# A nanobody against an Alistipes DUF4099 domain

The surface that the nanobody covers on this DUF4099 domain-containing protein from Alistipes comprises an exposed β-strand, a neighbouring helix and the largely apolar patch between them. Nothing here has been assayed: the structures, and all effects on binding, are a model's predictions.

Target sequence, possibly one domain of the full protein: MERFDESAIDWVAAAKRGISRRMLKEYGFLELLLEGGTTPVIPLTLTLADVTIKLDATLRLTEDCDKNVRFEVLGYGWEE

Starting nanobody: QVQLQESGGGLVQAGGSLRLSCAASGSTSGIDSMGWYRQAPGKQREFVAISIDVLYVYAGSVKGRFTISRDNAKNTVYLQMNSLEPEDTAVYYCNVVRNRRQYWGQGTQVTVSA

The two are predicted to dock like this:
């Protein structure tokens, strides 16, 4: 049972920030996310504004008050 | 030429909740990110949470207790703070990045009593 429609995800924006659809599908996390699940802790390299950070984090999807689907990234440590 | 108006701070007992708001006005087209930092007395300002494109990113210290959300139509970012602890006591600052420039609010005090 999916809680999110994949077509509502802006994959171009996600990939720009460091989260690619291909990576998530290859590791089996895409379906987990679409069902409202949370990934295990995984290493990510994110681009935030003008900085790149490396962190270990979990991912889940959430829906904003204006109905945009977003990635919720819960960090466990930071490296800039 | 971005003005930031924060609200929602105050005094709350441990275990309580607060919701912070930050509204951006002025030249708001091209806002890239909106987020929250905090600074406790005698400490350096630390990252709390940021909304950027399709990402909501949180520091590990607030994991599971704080939720960021963003209303792009109102150029407003929110921070819902639950299960507050005395260690969360700090001045909370709104941060906006627009066209590679940072803008900071004046800060709102959050005090969590034991």
């Amino acid at each position: 049972m999916e809680r999110f429609d994949e077509s509502a995800i802006d994959w171009v924006a996600a990939a720009k920030r460091g989260i690619s659809r291909r990576m998530l599908k290859e590791y089996g996390f895409l379906e987990l996310l679409l069902e409202g699940g949370t990934t295990p802790v995984i290493p990510l390299t994110l681009t935030l504004a003008d900085v790149t950070i490396k962190l270990d984090a979990t991912l889940r999807l959430t829906e904003d008050c204006d109905k945009n689907v977003r990635f919720e990234v819960l960090g466990y440590g930071w490296e800039e | 030429q971005v003005q930031l108006q924060e609200s929602g701070g105050g005094l709350v007992q441990a275990g309580g909740s607060l919701r912070l708001s930050c509204a951006a006005s002025g030249s708001t087209s091209g806002i890239d990110s909106m987020g929250w930092y905090r600074q406790a007395p005698g400490k350096q300002r630390e990252f709390v949470a940021i909304s950027i494109d399709v990402l909501y990113v949180y520091a590990g210290s607030v994991k599971g207790r704080f939720t960021i959300s963003r209303d792009n139509a109102k150029n407003t970012v929110y921070l819902q703070m639950n299960s507050l602890e005395p260690e969360d006591t700090a001045v909370y600052y709104c941060n906006v990045v627009r066209n590679r420039r940072q803008y900071w609010g004046q800060g709102t005090q959050v005090t969590v009593s034991a």

Both chains are numbered sequentially, without an antibody numbering scheme. At the outset, the nanobody's CDR2 loop pairs its backbone with the target strand from Phe71 to Gly75, while its Asp32 and Asp53 form salt bridges with Arg17 of the target helix. Each mutant is built on, and compared with, the best design so far, called the incumbent.

## CDR2 along the target strand

Changing the nanobody's tyrosine 58 to leucine, in CDR2, gives a predicted gain. Tyrosine hydrogen-bonds to target Glu72 and lies against Glu72 and Leu74. Leucine keeps only the packing on Glu72, along with the backbone bonds to Val73 and Gly75. The hydroxyl thus seems dispensable, although the contacts do not explain the gain. This mutant becomes the incumbent.

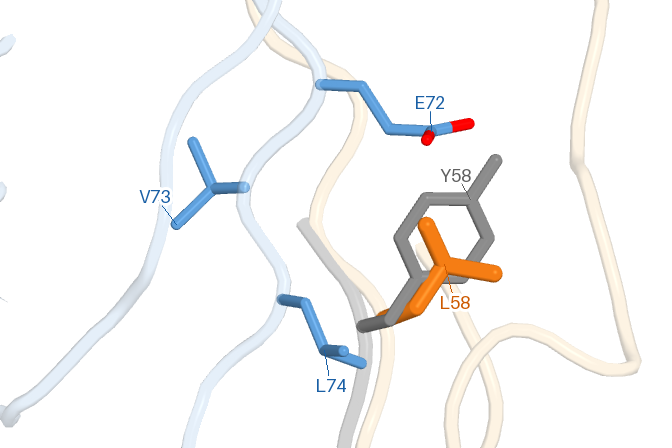
Tyrosine 58 to leucine beside target Glu72, Val73 and Leu74, with the old side chain gray, the new one orange and the target's residues blue. Only one of the repeated predictions is pictured each time, with dashes for its possible hydrogen bonds; only those that persist from model to model count as bonds in the text.

Shortening the new leucine 58 to valine is expected to hurt. The backbone bonds survive, but the side chain now meets target Leu74 instead of Glu72. Valine usually suits a strand, so the likelier problem is its shorter reach. Leu58 stays.

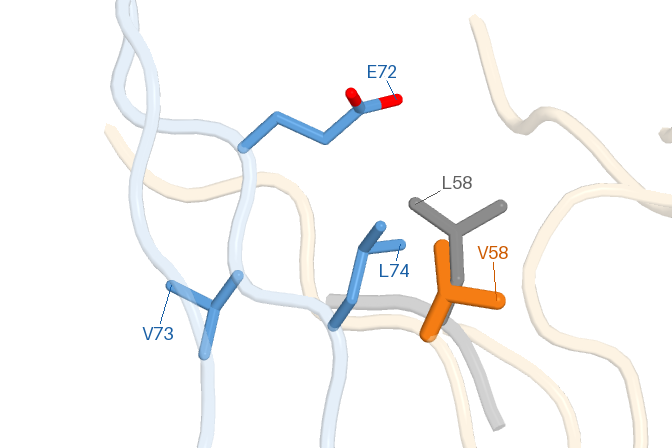
Leucine 58 to valine, with target Glu72, Val73 and Leu74.

At the preceding CDR2 position, valine 57 to glutamine brings a large predicted loss. Valine rests against target Val73 and Trp78, whereas the mutant cannot be placed reliably on the target. A polar amide would probably shed water here without finding hydrogen-bond partners.

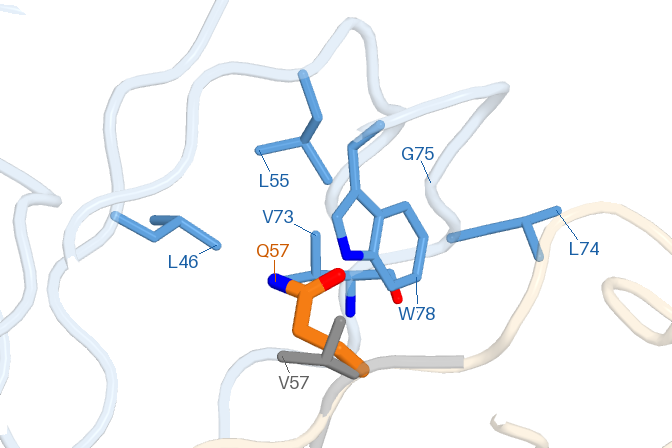
Valine 57 to glutamine, overlaid on the incumbent's pose, near target Leu46, Val73 and Trp78.

The next mutant combines valine 54 to tryptophan, tyrosine 56 to glutamine and leucine 58 to lysine, all in CDR2, and the predicted effect is strongly negative. In the incumbent, Val54 fits against target Ala13, Ala14 and Phe71, Tyr56 covers Thr62, Arg70 and Glu72, and Leu58 also touches Glu72. No dependable complex emerges. Tryptophan may crowd the helix, but the replacements cannot be judged separately.

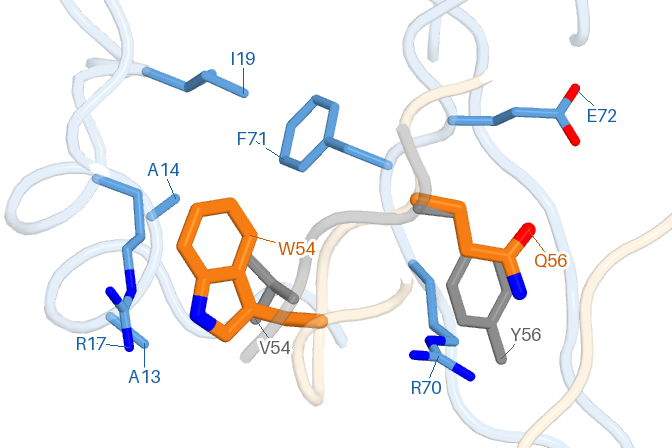
Valine 54 to tryptophan and tyrosine 56 to glutamine, near target Ala13, Ala14, Arg70 and Phe71.

## The helix and the patch beside it

A large loss is predicted for aspartate 32 to glutamate in CDR1, made with isoleucine 52 to valine and aspartate 53 to glycine in CDR2. Both aspartates pair with target Arg17 in the incumbent, and Ile52 lies on Arg17 and Leu48. The mutant's position is uncertain. Removing a carboxylate and trimming the adjacent packing may together loosen the hold on the helix.

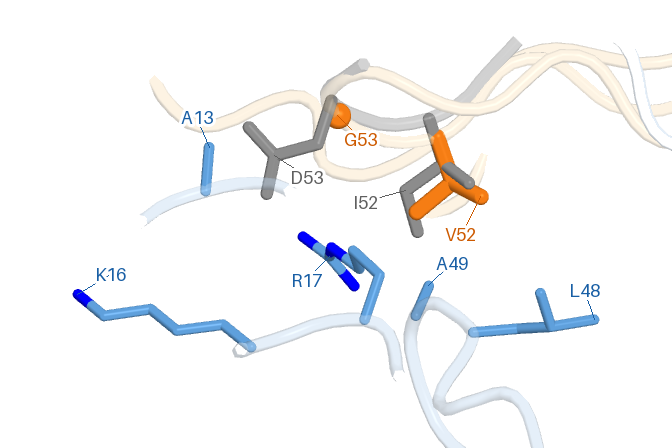
Isoleucine 52 to valine and aspartate 53 to glycine, near target Ala13, Arg17 and Leu48.

Aspartate 32 to serine, valine 54 to glycine and tyrosine 56 to histidine are together expected to hurt greatly. They remove a charge that pairs with target Arg17, the side chain facing Ala13 and Ala14, and some of the bulk over Arg70. Glycine may also make CDR2 too flexible, but without a credible binding geometry the cause remains open.

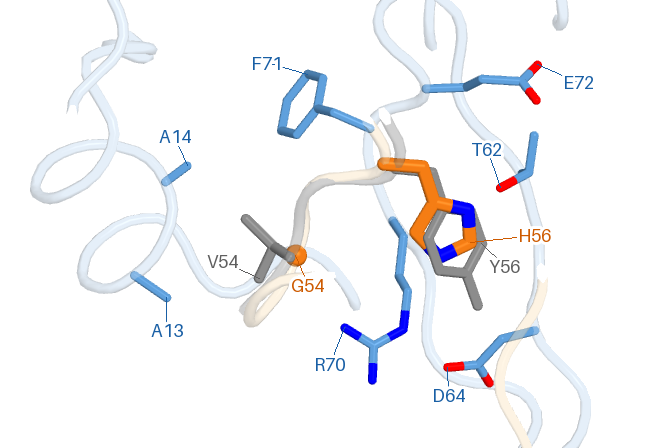
Tyrosine 56 to histidine and valine 54 to glycine, near target Ala13, Ala14, Thr62 and Arg70.

For leucine 55 to phenylalanine, in CDR2, the predicted effect is negative. Leucine sits among target Arg17, Ile19, Leu46 and Phe71. The ring reaches Ala14 and Val73 but gives up Leu46, suggesting that this hollow accommodates a branched aliphatic group better than a broad, flat one.

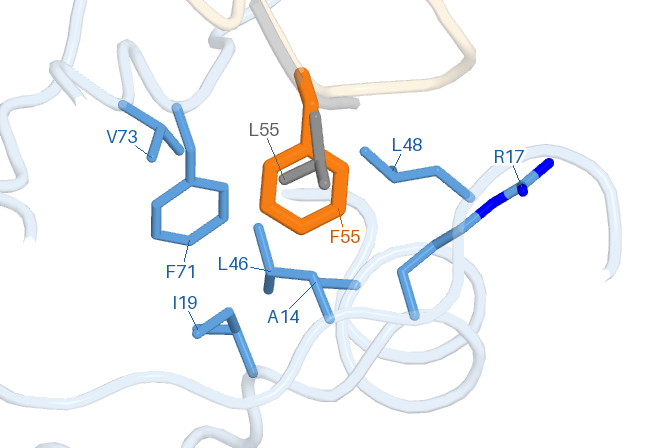
Leucine 55 to phenylalanine among target Ala14, Arg17, Ile19, Leu46, Phe71 and Val73.

Combining isoleucine 52 to valine, aspartate 53 to glutamate and leucine 58 to valine produces a predicted loss. Val52 still touches target Arg17 and Leu48, and the longer Glu53 forms salt bridges with Lys16 as well as Arg17. However, Val58 again leaves Glu72, and the nanobody's Val54 stops packing on Phe71. Since Val58 is unfavourable alone, the result says little about glutamate itself.

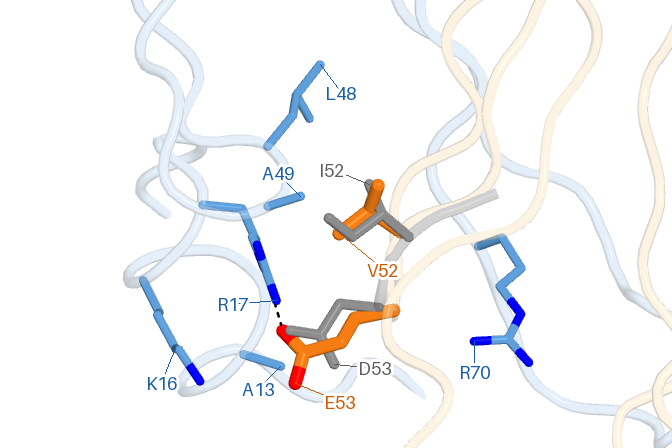
Aspartate 53 to glutamate and isoleucine 52 to valine, near target Lys16, Arg17 and Leu48.

Leucine 55 to methionine is expected to hurt. Methionine retains target Arg17, Ile19 and Leu46, but neither it nor the neighbouring Val54 packs against Phe71. As with phenylalanine, hydrophobicity appears insufficient without leucine's shape. The incumbent still differs from the start only by Leu58.

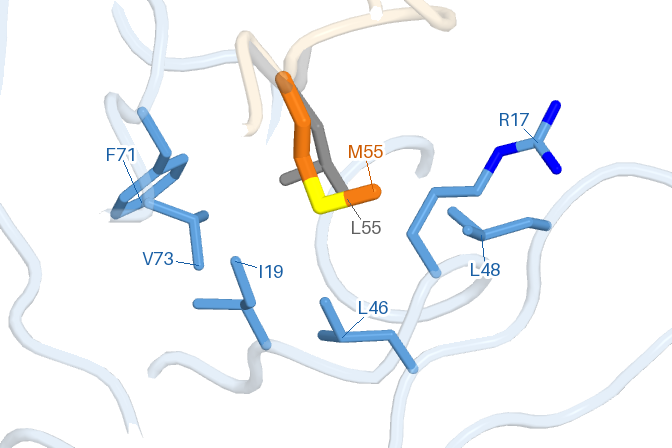
Leucine 55 to methionine, with target Arg17, Ile19, Leu46 and Phe71.

## The end and the middle of CDR2

At the end of CDR2, alanine 59 to lysine yields a predicted gain. Alanine only grazes target Leu74, Gly75 and Trp78, and lysine merely brushes Gly75, while the nanobody's Val54 loses its packing on Phe71. These contacts offer no explanation, and lysine forms no salt bridge. Lys59 joins Leu58 in the incumbent.

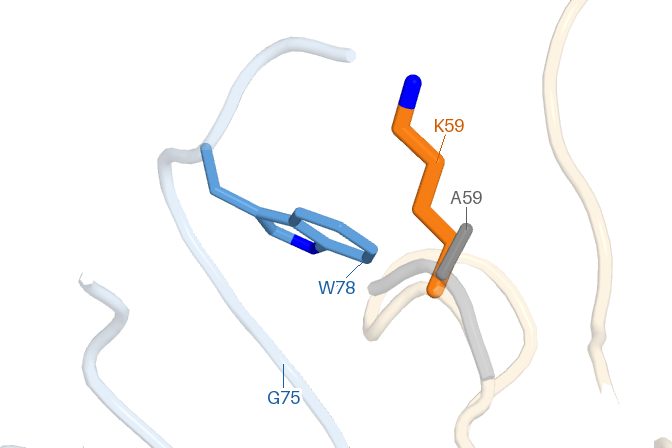
Alanine 59 to lysine, beside target Gly75 and Trp78.

A large predicted loss follows from leucine 55 to asparagine. The incumbent's leucine lies against target Arg17, Ile19 and Leu46, and the mutant has no well-defined place on the target. Asparagine has a similar outline but is polar, which suggests that the hollow needs apolar character as well as fit.

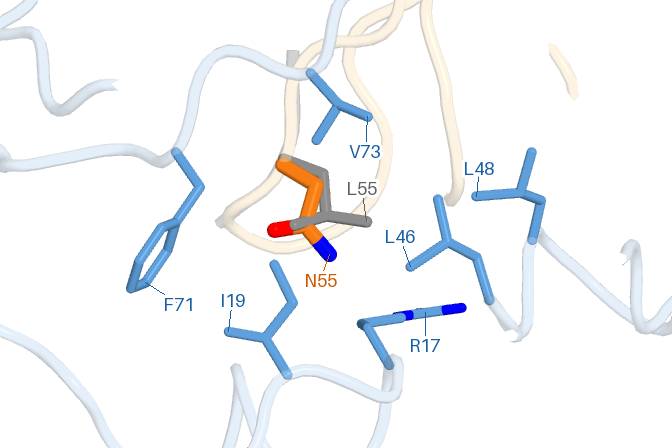
Leucine 55 to asparagine, overlaid on the incumbent's pose, near target Arg17, Ile19, Leu46 and Phe71.

With isoleucine 52 to methionine, leucine 55 to phenylalanine and tyrosine 56 to tryptophan, the predicted effect is strongly negative. At stake are the packing of Ile52 on target Arg17, Leu48 and Ala49, the fit of Leu55, and hydrogen bonds from Tyr56 to Asp64 and Arg70. No trustworthy arrangement is found. Phe55 is already unfavourable alone, and a second enlarged side chain may add crowding.

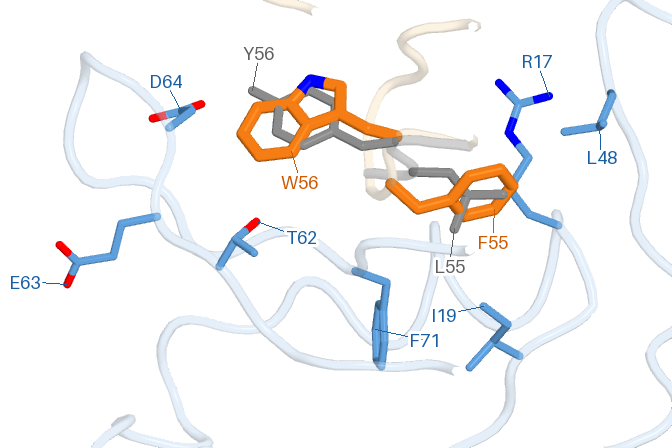
Tyrosine 56 to tryptophan and leucine 55 to phenylalanine, near target Arg17, Ile19, Thr62, Asp64 and Phe71.

## The CDR loops around the rim

Aspartate 32 to leucine in CDR1, tyrosine 56 to leucine in CDR2 and valine 97 to threonine in CDR3 are jointly expected to help. Asp32 by now has no persistent target contact, whereas Leu32 packs on target Ala49. Leu56 gives up tyrosine's hydrogen bonds to Asp64 and Arg70, but keeps the packing on Arg70 and the backbone pairing with Phe71 and Val73. Neither residue at position 97 engages the target steadily.

Elsewhere, the nanobody's own framework Arg70 gains a backbone hydrogen bond to target Asp64, and its Asp53 loses one to target Arg70. The new apolar contact at position 32 may contribute, but no replacement can be credited individually. All three pass into the incumbent.

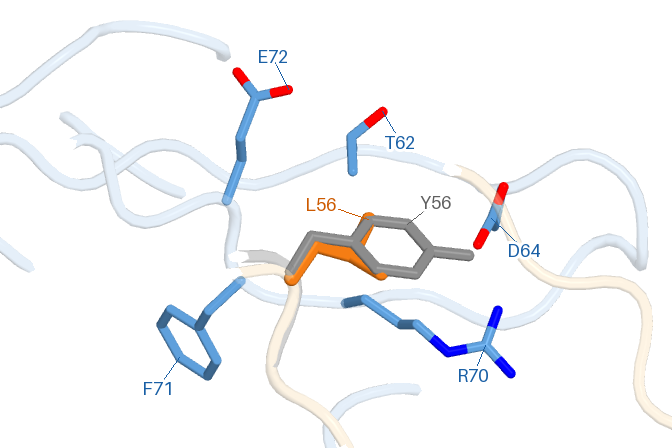
Tyrosine 56 to leucine, with target Thr62, Asp64, Arg70, Phe71 and Glu72.

In CDR1, serine 33 to aspartate gives a predicted loss. Serine has no lasting contact, and aspartate only skims target Ala49. Elsewhere, Asp53 regains its backbone bond to target Arg70 and Leu58 reaches Leu74, so the contacts do not account for the result. An unpaired charge beside an apolar residue is one possible cost.

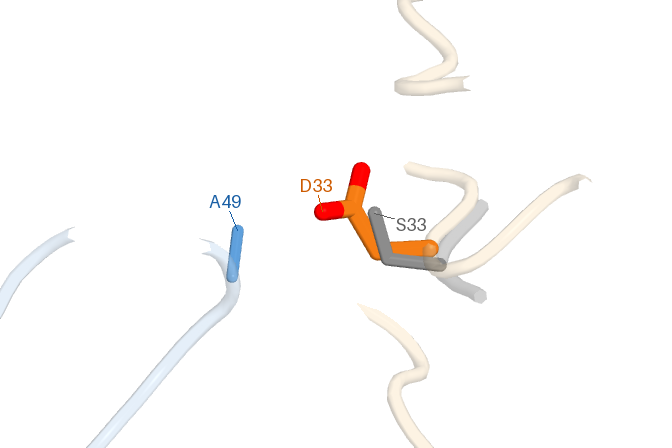
Serine 33 to aspartate, next to target Ala49.

Serine 33 to threonine, valine 54 to serine and leucine 56 back to tyrosine amount to a large predicted loss. Thr33 hardly meets the target, and Tyr56 recovers its packing on target Thr62 and its hydrogen bond to Arg70. Ser54 trades packing on Ala13 and Ala14 for a hydrogen bond to the Ala14 backbone, while Ile52 leaves Ala49. The added polar bonds may not repay the lost apolar contact, though Ser54 is not tested alone.

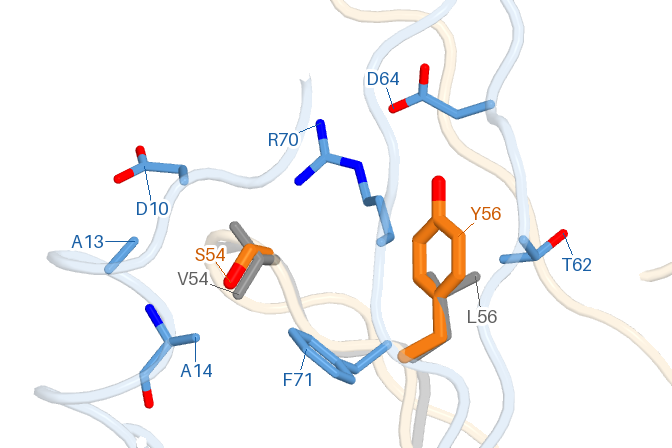
Leucine 56 to tyrosine and valine 54 to serine, near target Ala13, Ala14, Thr62 and Arg70.

The predicted effect of leucine 32 to methionine is negative. Both side chains rest on target Ala49, so that contact does not distinguish them. Methionine's flexibility may cost more on binding, and the nanobody's Lys59, which lies against target Trp78 in the incumbent, loses that contact. Leu32 is retained.

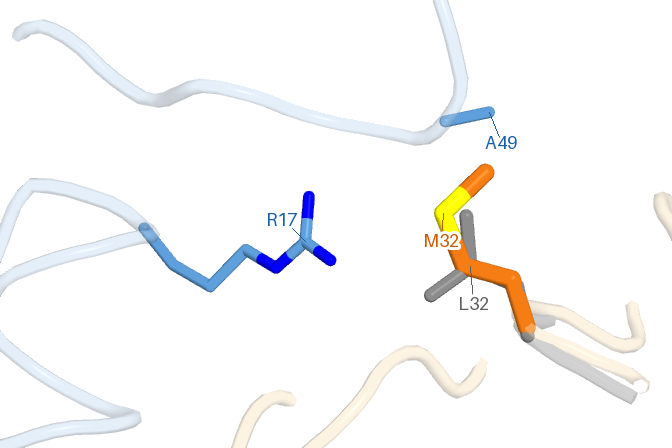
Leucine 32 to methionine, with target Arg17 and Ala49.

## Arg17 and the flanks of CDR2

Aspartate 53 to alanine is expected to hurt severely. Aspartate both packs on target Arg17 and forms a salt bridge with it, whereas alanine makes only a backbone hydrogen bond to target Arg70. Because this replacement is made alone, it is good evidence that the pairing with Arg17 supports the modelled interface.

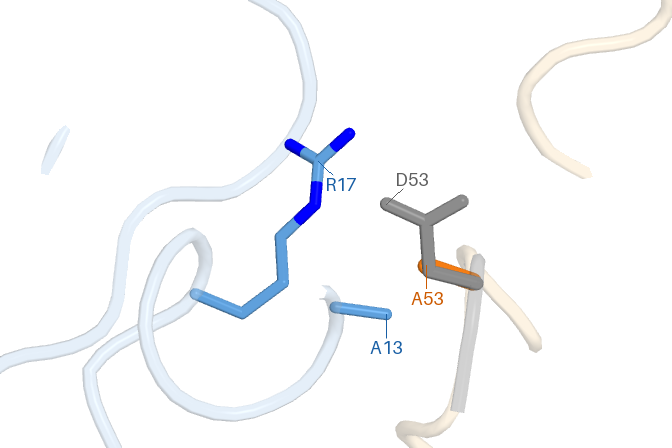
Aspartate 53 to alanine, facing target Ala13 and Arg17.

A large predicted loss also accompanies aspartate 53 to leucine, valine 54 to threonine and valine 57 to phenylalanine. The mutant lacks the charge that pairs with target Arg17, carries a hydroxyl where valine meets Ala13 and Ala14, and has a ring where valine meets Val73 and Trp78. It cannot be positioned with confidence. Judging from Ala53, the missing carboxylate could explain much of this.

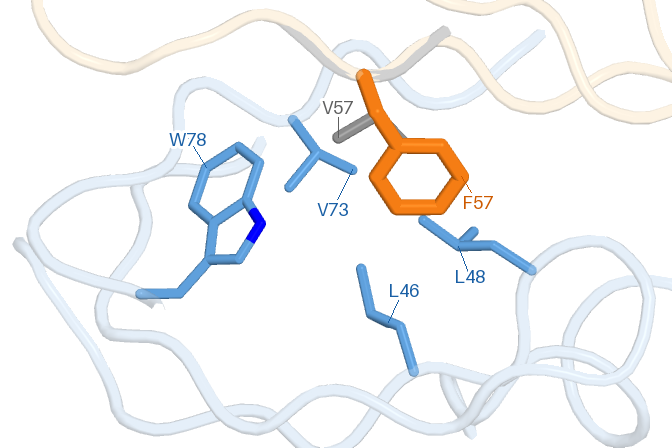
Valine 57 to phenylalanine, with target Leu46, Leu48, Val73 and Trp78.

For isoleucine 52 to methionine, valine 54 to aspartate and lysine 59 to glycine, the predicted effect is strongly negative. The original residues pack respectively on target Arg17, Leu48 and Ala49, on Ala13 and Ala14, and on Trp78. The mutant yields no convincing complex. Burying a carboxylate against the helix alanines is a plausible penalty, although the other replacements may share responsibility.

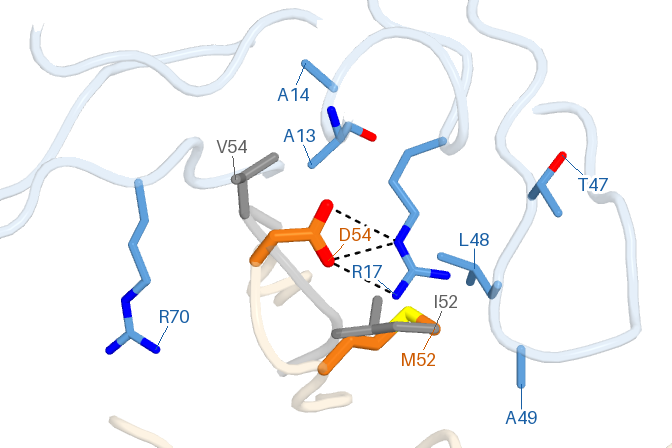
Valine 54 to aspartate and isoleucine 52 to methionine, near target Ala13, Ala14, Arg17, Leu48 and Ala49.

## The interface as a whole

The best design carries Leu32, Leu56, Leu58, Lys59 and Thr97. It shows a large predicted gain over the starting nanobody, and its interface is modelled with confidence.

Final sequence: QVQLQESGGGLVQAGGSLRLSCAASGSTSGILSMGWYRQAPGKQREFVAISIDVLLVLKGSVKGRFTISRDNAKNTVYLQMNSLEPEDTAVYYCNVTRNRRQYWGQGTQVTVSA

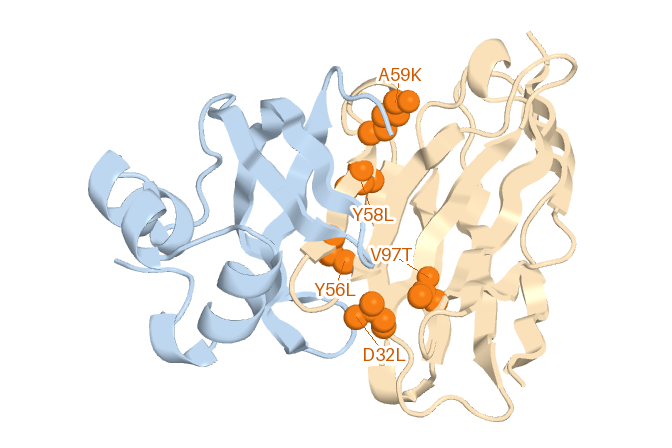
The final complex, with the target pale blue, the nanobody pale orange and the side chains that differ from the start as orange spheres.

The predictions favour a binder that pairs its backbone with target Phe71, Val73 and Gly75 and lines that pairing with aliphatic side chains of moderate size. On the nanobody, the firmest preferences are Asp53 opposite target Arg17, Leu55 in the hollow by Ile19, Leu46 and Phe71, and Val57 against Val73 and Trp78. Leucine is preferred to tyrosine or valine at position 58, and to methionine at position 32, while lysine is preferred to alanine at position 59 for unclear reasons. Ile52 by target Leu48, Val54 by the helix alanines and Leu56 over target Arg70 fit the pattern, but are tested only in combinations.

The predictions argue against removing the charge at nanobody position 53, placing polar amides at 55 or 57, giving 55 an aromatic or unbranched side chain, and adding an acid at 33. Extra hydrogen bonds and salt bridges do not reliably bring a predicted gain on this surface, and close apolar fit, with a carboxylate held against target Arg17, appears to count for more.